# Side-chain replacements in a minibinder against CheW

The target is the chemotaxis protein CheW from Ferrimicrobium. Its binding site combines strands and loops, offering hydrophobic side chains alongside polar groups and exposed backbone.

Target sequence: MSESEQFCTLFIGEYRCAVSVLSVLEVLSCQRLTPIPLAPNTVAGLLNLRGQILTVLDLRASLLDPGYEVSESPMILVLERDGQPLAFLVDAIGDVIQPSSDELLPPPETIPPRLRRLTTAVIHQGDLITLVFDAERVAQAGCAA

The starting design is a 63-residue minibinder that meets this site with two helices: SSSFERLRERFDDLFNESIMELGEYFARNGGTYEEFMDAAYGLQDFYNDRYREQLRELRRRNQ

Predicted structure:
């Protein structure tokens, strides 16, 4: 029978988003990050992950218009690209979901451009809308920062 | 927690403190993002070398 892909849900401002579970290395609770002097405002800081430093990219700062309210207790999502971990700051991490193919629809044109560049589909579950991100595009956004 | 867990935690604490001090130094005295990252990678190498040395000693004692 058809294999249904599992997605890790996350929140960026008011947007409920998801990435393939296969791209996720770790989910970390809120940690105090070391500020990086003179870094762009999209760089949240440094994370020490078992002796490996990772630059943490703030997805809220990268994807949202100024003025959005964000969590005071954000979470860190660690994704993998080509064997390299990349760390991202998000407002929260939610449940893992496994939508049927019928629940995956094309992204509507109303999605803001920065979010749309990452979005390959939306999941409709009643009134609940989830933006499915291409994990590779999210990882590439981290490298461009 | 095990002796191995405590060793990892101790080095994480020492490294994190050193990185914070480096950040404060750059904030007060200036420097580029690249210069800061180069120094941070240097600290990473230093602490990882010391961690590996003490990890080998801990493994030897547990044999």
């Amino acid at each position: 029978m058809s294999e249904s892909e599992q997605f890790c849900t996350l929140f960026i401002g008011e947007y409920r988003c998801a990435v393939s579970v296969l791209s996720v290395l770790e989910v970390l609770s809120c940690q105090r990050l070391t500020p990086i002097p003179l870094a762009p405002n999209t760089v949240a800081g440094l994370l020490n992950l078992r002796g490996q430093i990772l630059t943490v990219l703030d997805l809220r700062a990268s994807l949202l218009d100024p003025g959005y309210e964000v969590s005071e207790s954000p979470m860190i999502l660690v994704l993998e690209r080509d064997g390299q971990p990349l760390a991202f700051l998000v407002d929260a991490i939610g449940d893992v979901i496994q939508p049927s193919s019928d629940e995956l629809l094309p992204p509507p044109e109303t999605i803001p451009p920065r979010l749309r560049r990452l979005t390959t589909a939306v999941i409709h579950q009643g009134d609940l809308i989830t933006l499915v991100f291409d994990a590779e595009r999210v990882a590439q956004a981290g490298c461009a920062a | 927690s095990s002796s191995f867990e405590r060793l990892r935690e101790r080095f994480d604490d020492l490294f994190n403190e050193s990185i914070m001090e480096l950040g404060e130094y750059f904030a007060r005295n200036g420097g580029t993002y690249e210069e800061f990252m180069d120094a941070a990678y240097g600290l990473q190498d230093f602490y990882n070398d010391r961690y590996r040395e003490q990890l080998r000693e801990l493994r030897r004692r547990n044999q």

On the target, T34, P35, I36 and P37 lie in a loop, L46, N48 and I53 lie in strands, and R50 and G51 occupy another loop. Below, residues belong to the binder unless marked as the target's. All structures and binding outcomes here come from prediction rather than measurement.

1. With F36L and N48R, is the binder predicted to hold the target more firmly than the starting design does? No, less firmly. Both positions are in helix 2, where F36 rests against target I36, P37 and L46, and N48 hydrogen-bonds to the backbone of target G51. Leucine offers less hydrophobic surface, and arginine may be too long to make the same hydrogen bond. The variant cannot be placed reliably on the target, so either could be responsible. The starting design remains the running best.

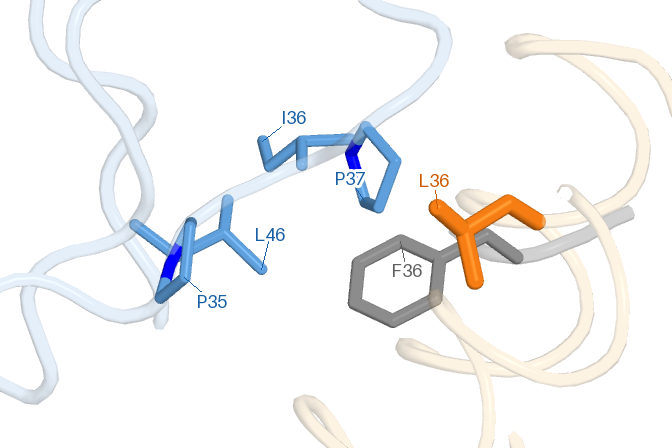
F36L beside target P35, I36, P37 and L46, with the old side chain gray, the new one orange and the target's residues blue. Dashes in these pictures mark polar contacts in a single prediction; the text follows the consensus of the predictions, so the two can differ.

2. True or false: relative to the running best, F15V and F36G are predicted to favor binding? False; they strongly disfavor it. F15 in helix 1 covers target N48 and I53, while F36 spans the target's loop and its L46. Valine shrinks the first side chain, and glycine removes the second and may loosen its helix. No dependable binding arrangement emerges, plausibly because both helices lose hydrophobic surface at once.

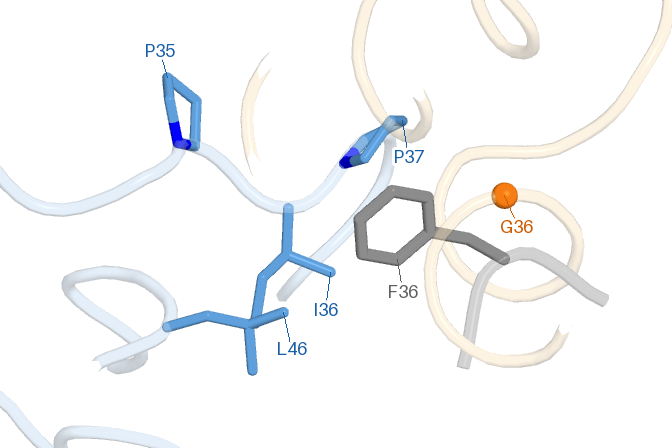
F36G, with the variant laid onto the earlier design's pose, beside target P35, I36, P37 and L46.

3. What's the verdict on I19L with A27R? Favorable: predicted binding improves greatly. In helix 1, I19 touches target T34, whereas L19 reaches target L46. A27 only grazes target P37, and R27 finds no lasting partner. Elsewhere, F15 gains contact with target G51, and M20 with target T34. Leucine branches farther from the backbone than isoleucine and suits helices well, so it may seat this helix better, although its effect cannot be separated from the arginine's. Both replacements enter the running best.

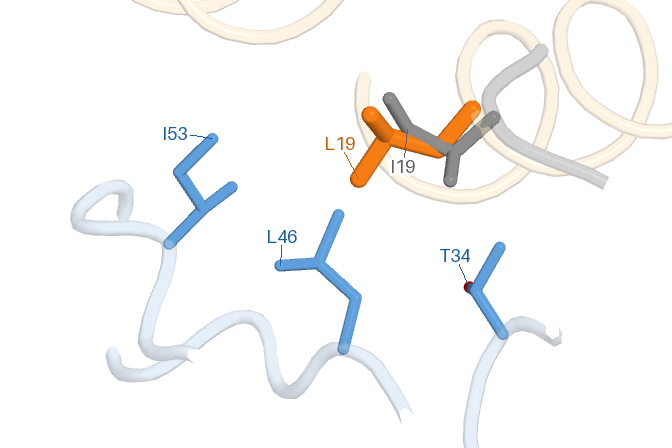
I19L beside target T34, L46 and I53.

4. Would Y41W and Q44L give a firmer predicted hold? No, a weaker one. In helix 2, Y41 lies against target I53, and Q44 hydrogen-bonds to that residue's backbone. W41 moves to target T55, while L44 touches target I53 but cannot supply the hydrogen bond. The binder shifts: M20, F26 and Y33 gain contacts along the target's loop, but F15 loses target N48, G51 and I53. The gains at the loop apparently fail to repay the losses around the strands.

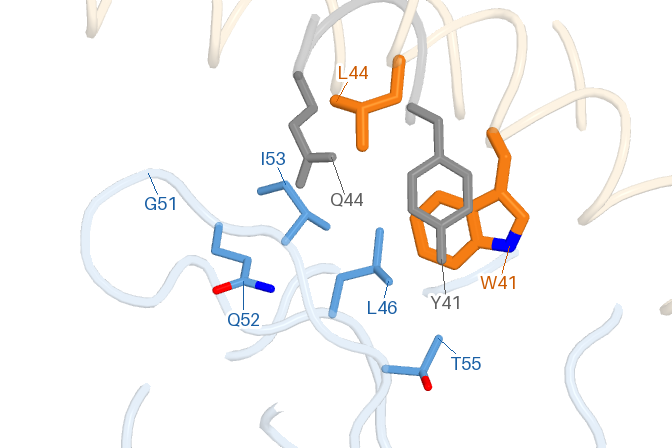
Y41W and Q44L beside target L46, G51, Q52, I53 and T55.

5. True or false: L19F with Y41F should favor binding in the model? False; the pair disfavors it. F19 keeps leucine's contact with target L46 and adds target T34 and I36, and F41 still meets target I53 without the tyrosine hydroxyl. F15 and Y33 also gain contacts, but F15 leaves target N48 and G51, and N16 loses its hydrogen bond to target N48. The larger ring at 19 may nudge helix 1 away from these partners, though the missing hydroxyl could matter too.

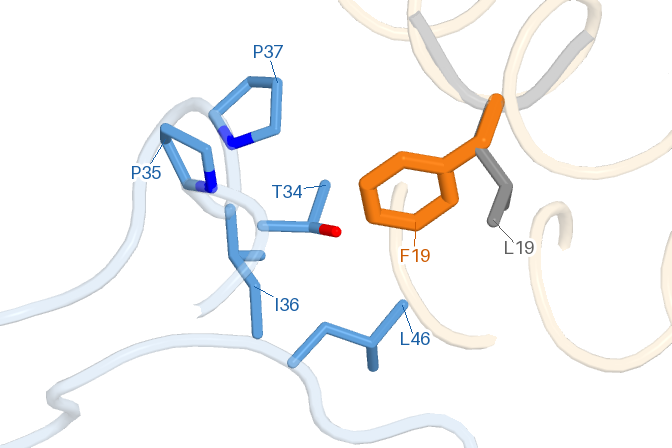
L19F, with the old binder laid onto the new pose, beside target T34, P35, I36, P37 and L46.

6. What's the verdict on R8H with F15L? Neutral: predicted binding is about the same. R8 in helix 1 lies against target R50 and hydrogen-bonds to its backbone; H8 keeps the contact without the bond. L15 retains target G51 but gives up target N48 and I53. This suggests that neither that hydrogen bond nor an aromatic ring at 15 is essential. The running best stays as it is.

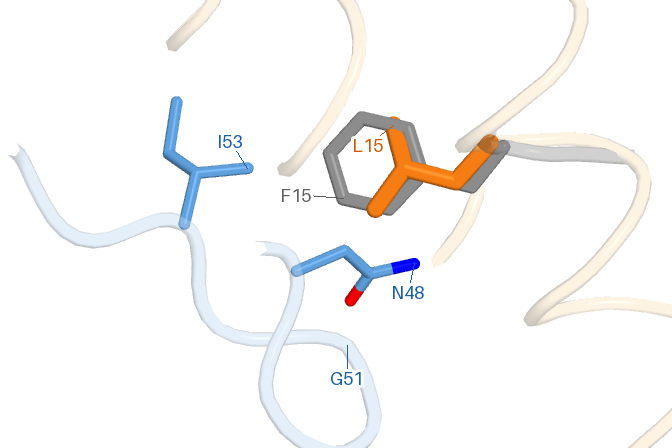
F15L beside target N48, G51 and I53.

7. Given F36D and M37N, would the modelled binder hold on more firmly? No, far less firmly. These helix 2 neighbors both cover target I36 and L46, and F36 also meets target P37. Neither D36 nor N37 keeps a stable contact, and the binder adopts a different placement. Burying charged or polar groups against hydrocarbon costs them their contact with water, which probably explains the poor match.

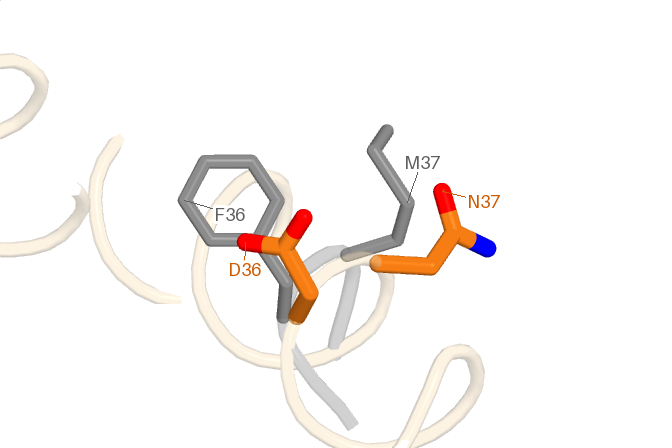
F36D and M37N, with the old binder laid onto the new pose and no target residue drawn.

8. True or false: F15N and L19M are expected to favor binding over the running best? False; they disfavor it heavily. N15 only brushes target N48, G51 and I53, all of which phenylalanine covers, and M19 meets target I53 in place of target L46. Q44 gains packing against target I53, but Y41 loses it, and the hydrogen bond from N16 to target N48 disappears. A small polar residue at 15 and a flexible one at 19 may together leave helix 1 poorly supported.

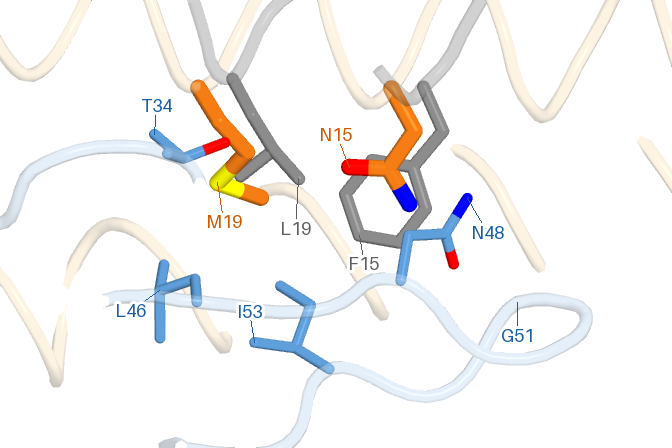
F15N and L19M beside target T34, L46, N48, G51 and I53.

9. What's the verdict on S3P with F26L? Favorable: computed binding improves. Position 3, near the beginning of helix 1, has no consistent target contact as either serine or proline. Farther along that helix, F26 rests on target P37, which L26 only skims. Meanwhile, Y33 gains a backbone-to-backbone hydrogen bond with target P37, and F36 reaches target T34. The smaller leucine may let helix 2 settle against the loop, but a contribution from proline cannot be excluded. Both replacements are carried forward.

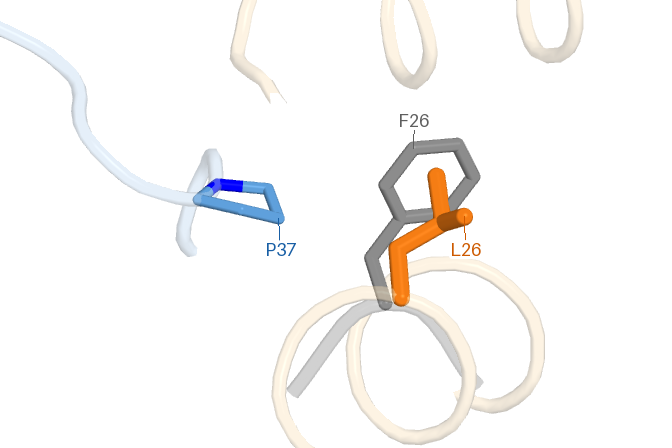
F26L beside target P37.

10. Would R8K and F36H tighten the predicted grip? No, they loosen it greatly. In the running best, R8 bonds to the backbone of target R50, and F36 sits among target T34, I36, P37 and L46. The variant's placement is too uncertain to assign new contacts. Lysine keeps the positive charge, and variant 6 tolerates losing that bond, so suspicion falls mainly on histidine, a smaller and more polar ring facing a largely hydrophobic patch.

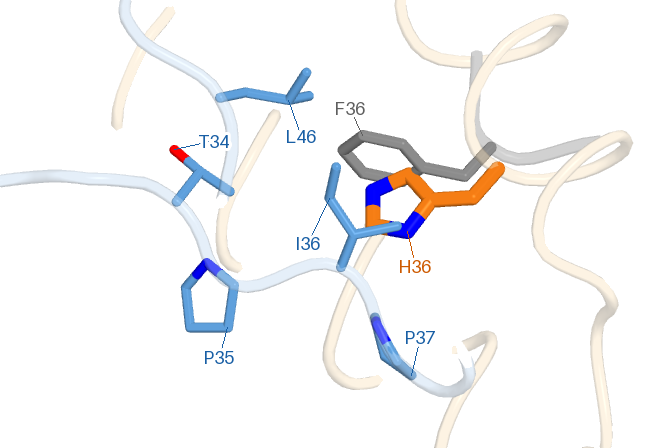
F36H beside target T34, P35, I36, P37 and L46.

11. True or false: M20H with F36L favors predicted binding? False; it is much weaker. M20 in helix 1 lies along target T34 and P35, beside the patch that F36 covers. Neither new side chain can be located reliably against the target. As in variant 1, leucine at 36 accompanies a setback, hinting that hydrophobicity without the ring's breadth is insufficient, although both variants carry a second replacement.

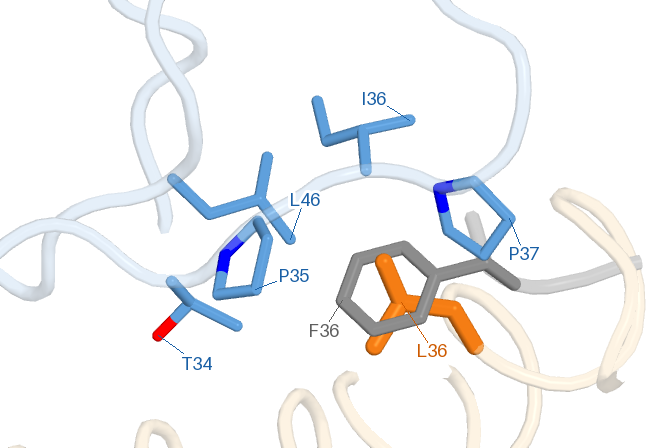
F36L beside target T34, P35, I36, P37 and L46.

12. What's the verdict on L19I with F36S? Unfavorable, with far weaker predicted binding. L19 and F36 approach target L46 from different helices. Isoleucine restores the starting residue at 19, and serine leaves a small hydroxyl-bearing side chain where the ring also covers the target's loop. The prediction settles on no trustworthy arrangement, perhaps because target L46 loses both partners together.

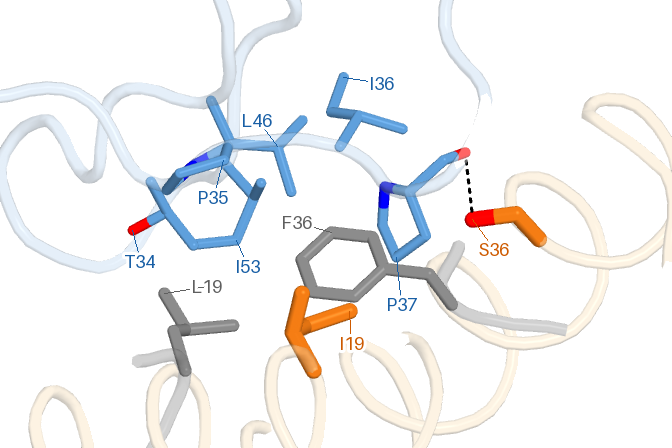
F36S and L19I beside target T34, P35, I36, P37, L46 and I53.

13. With F15H and Y41L, is the binder expected to hold on more firmly? No, much less firmly. H15 keeps contact with target N48 and G51 but loses target I53. It forms a hydrogen bond to target N48, while D12 loses its own bond to that residue. L41 still touches target I53, as tyrosine does. Exchanging one hydrogen bond for another probably gains little, while the two smaller side chains may leave target I53 less well covered.

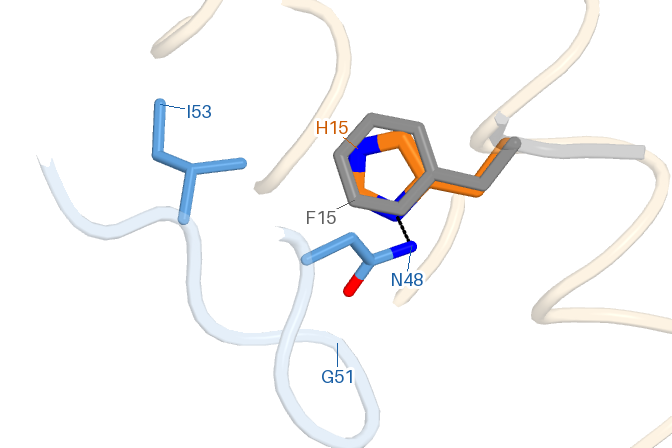
F15H beside target N48, G51 and I53.

14. True or false: relative to the running best, F15L and G23A are predicted to favor binding? True. L15 keeps target N48 and G51 but releases target I53, against which Q44 now packs. D12 trades its hydrogen bond to target N48 for one involving backbone. In helix 1, G23 grazes target P37, and A23 lightly touches target T34 and P35 as well. Alanine may steady the helix, and F15L belongs to a neutral pair in variant 6, but neither replacement is tested alone. Both join the running best.

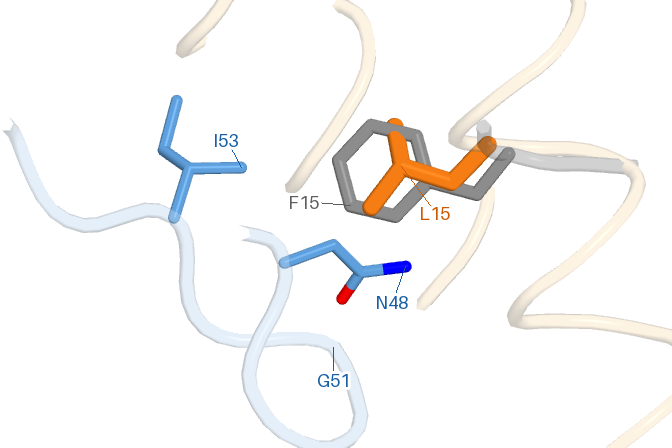
F15L beside target N48, G51 and I53.

15. What's the verdict on N16L with L19M? Unfavorable: modelled binding falls sharply. N16 in helix 1 touches target N48 and hydrogen-bonds to it, whereas L16 cannot make that bond and meets target R32 instead. M19 keeps leucine's contacts with target T34 and L46 and adds target I53. D12 returns to its earlier bond with target N48, and L15 loses target G51. Losing the asparagine pairing is a plausible cause, though methionine at 19 also appears in the much weaker prediction for variant 8.

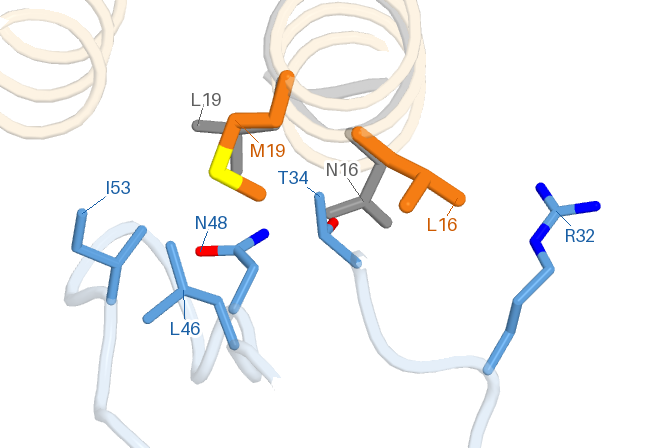
L19M and N16L beside target R32, T34, L46, N48 and I53.

16. Would R8N and M20Y make the predicted hold firmer? No, far weaker. The short N8 loses both the hydrogen bond and the packing that arginine makes with target R50. Y20 lies against target R32 and T34 rather than methionine's partner, target P35, and D12 gains a hydrogen bond to target N48. Since H8 in variant 6 still touches target R50, the cost here may come from losing that contact altogether, from fitting a bulky ring beside the loop, or from both.

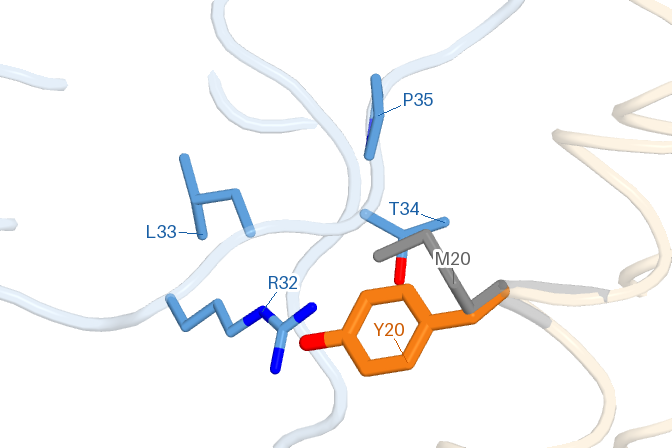
M20Y beside target R32, L33, T34 and P35.

17. True or false: F36R with A40R is computed to favor binding? False; the pair strongly disfavors it. F36 covers target T34, I36, P37 and L46, while A40, a turn along helix 2, just reaches target L46 and I53. Neither arginine holds a steady contact, and the binder sits differently. Long, charged side chains are probably hard to accommodate against this hydrophobic surface.

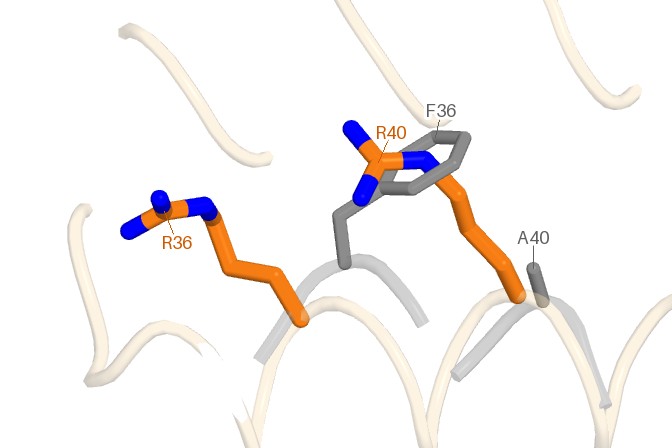
F36R and A40R, with the old binder laid onto the new pose and no target residue drawn.

The best design overall is variant 14, which carries S3P, F15L, I19L, G23A, F26L and A27R. Its interface is modelled with confidence, and its predicted binding is far better than the starting design's.

Final sequence: SSPFERLRERFDDLLNESLMELAEYLRRNGGTYEEFMDAAYGLQDFYNDRYREQLRELRRRNQ

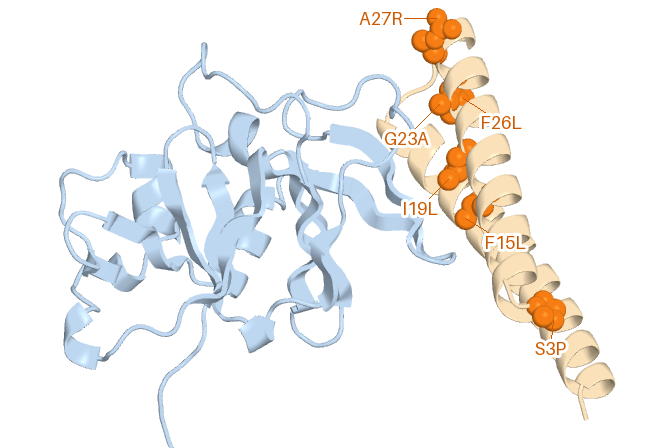
The whole final complex, with the target pale blue, the binder pale orange and the side chains that differ from the start as orange spheres.

What, then, does this target want from a binder? The predictions favor a hydrophobic center, with phenylalanine at 36 spanning target T34, I36, P37 and L46, and with L19 and M37 also meeting target L46. Around it, Y41 covers target I53, while M20, L26 and Y33 line the target's loop. Position 15 accepts phenylalanine or leucine, and alanine suits 23. Along the polar edge, the favored design hydrogen-bonds to target N48 through D12 and N16, and to the backbone of target R50, I53 and G51 through the binder's R8, Q44 and N48, respectively.

Because the replacements come in pairs, advice on single positions is an inference. The predictions argue against small, polar or charged residues at 36, polar residues at 15 or 37, and arginine at 40. They also disfavor variants with leucine in place of the hydrogen-bonding amides at 16 or 44, methionine at 19, or larger rings at 19, 20 or 41, where new contacts come at the expense of existing ones.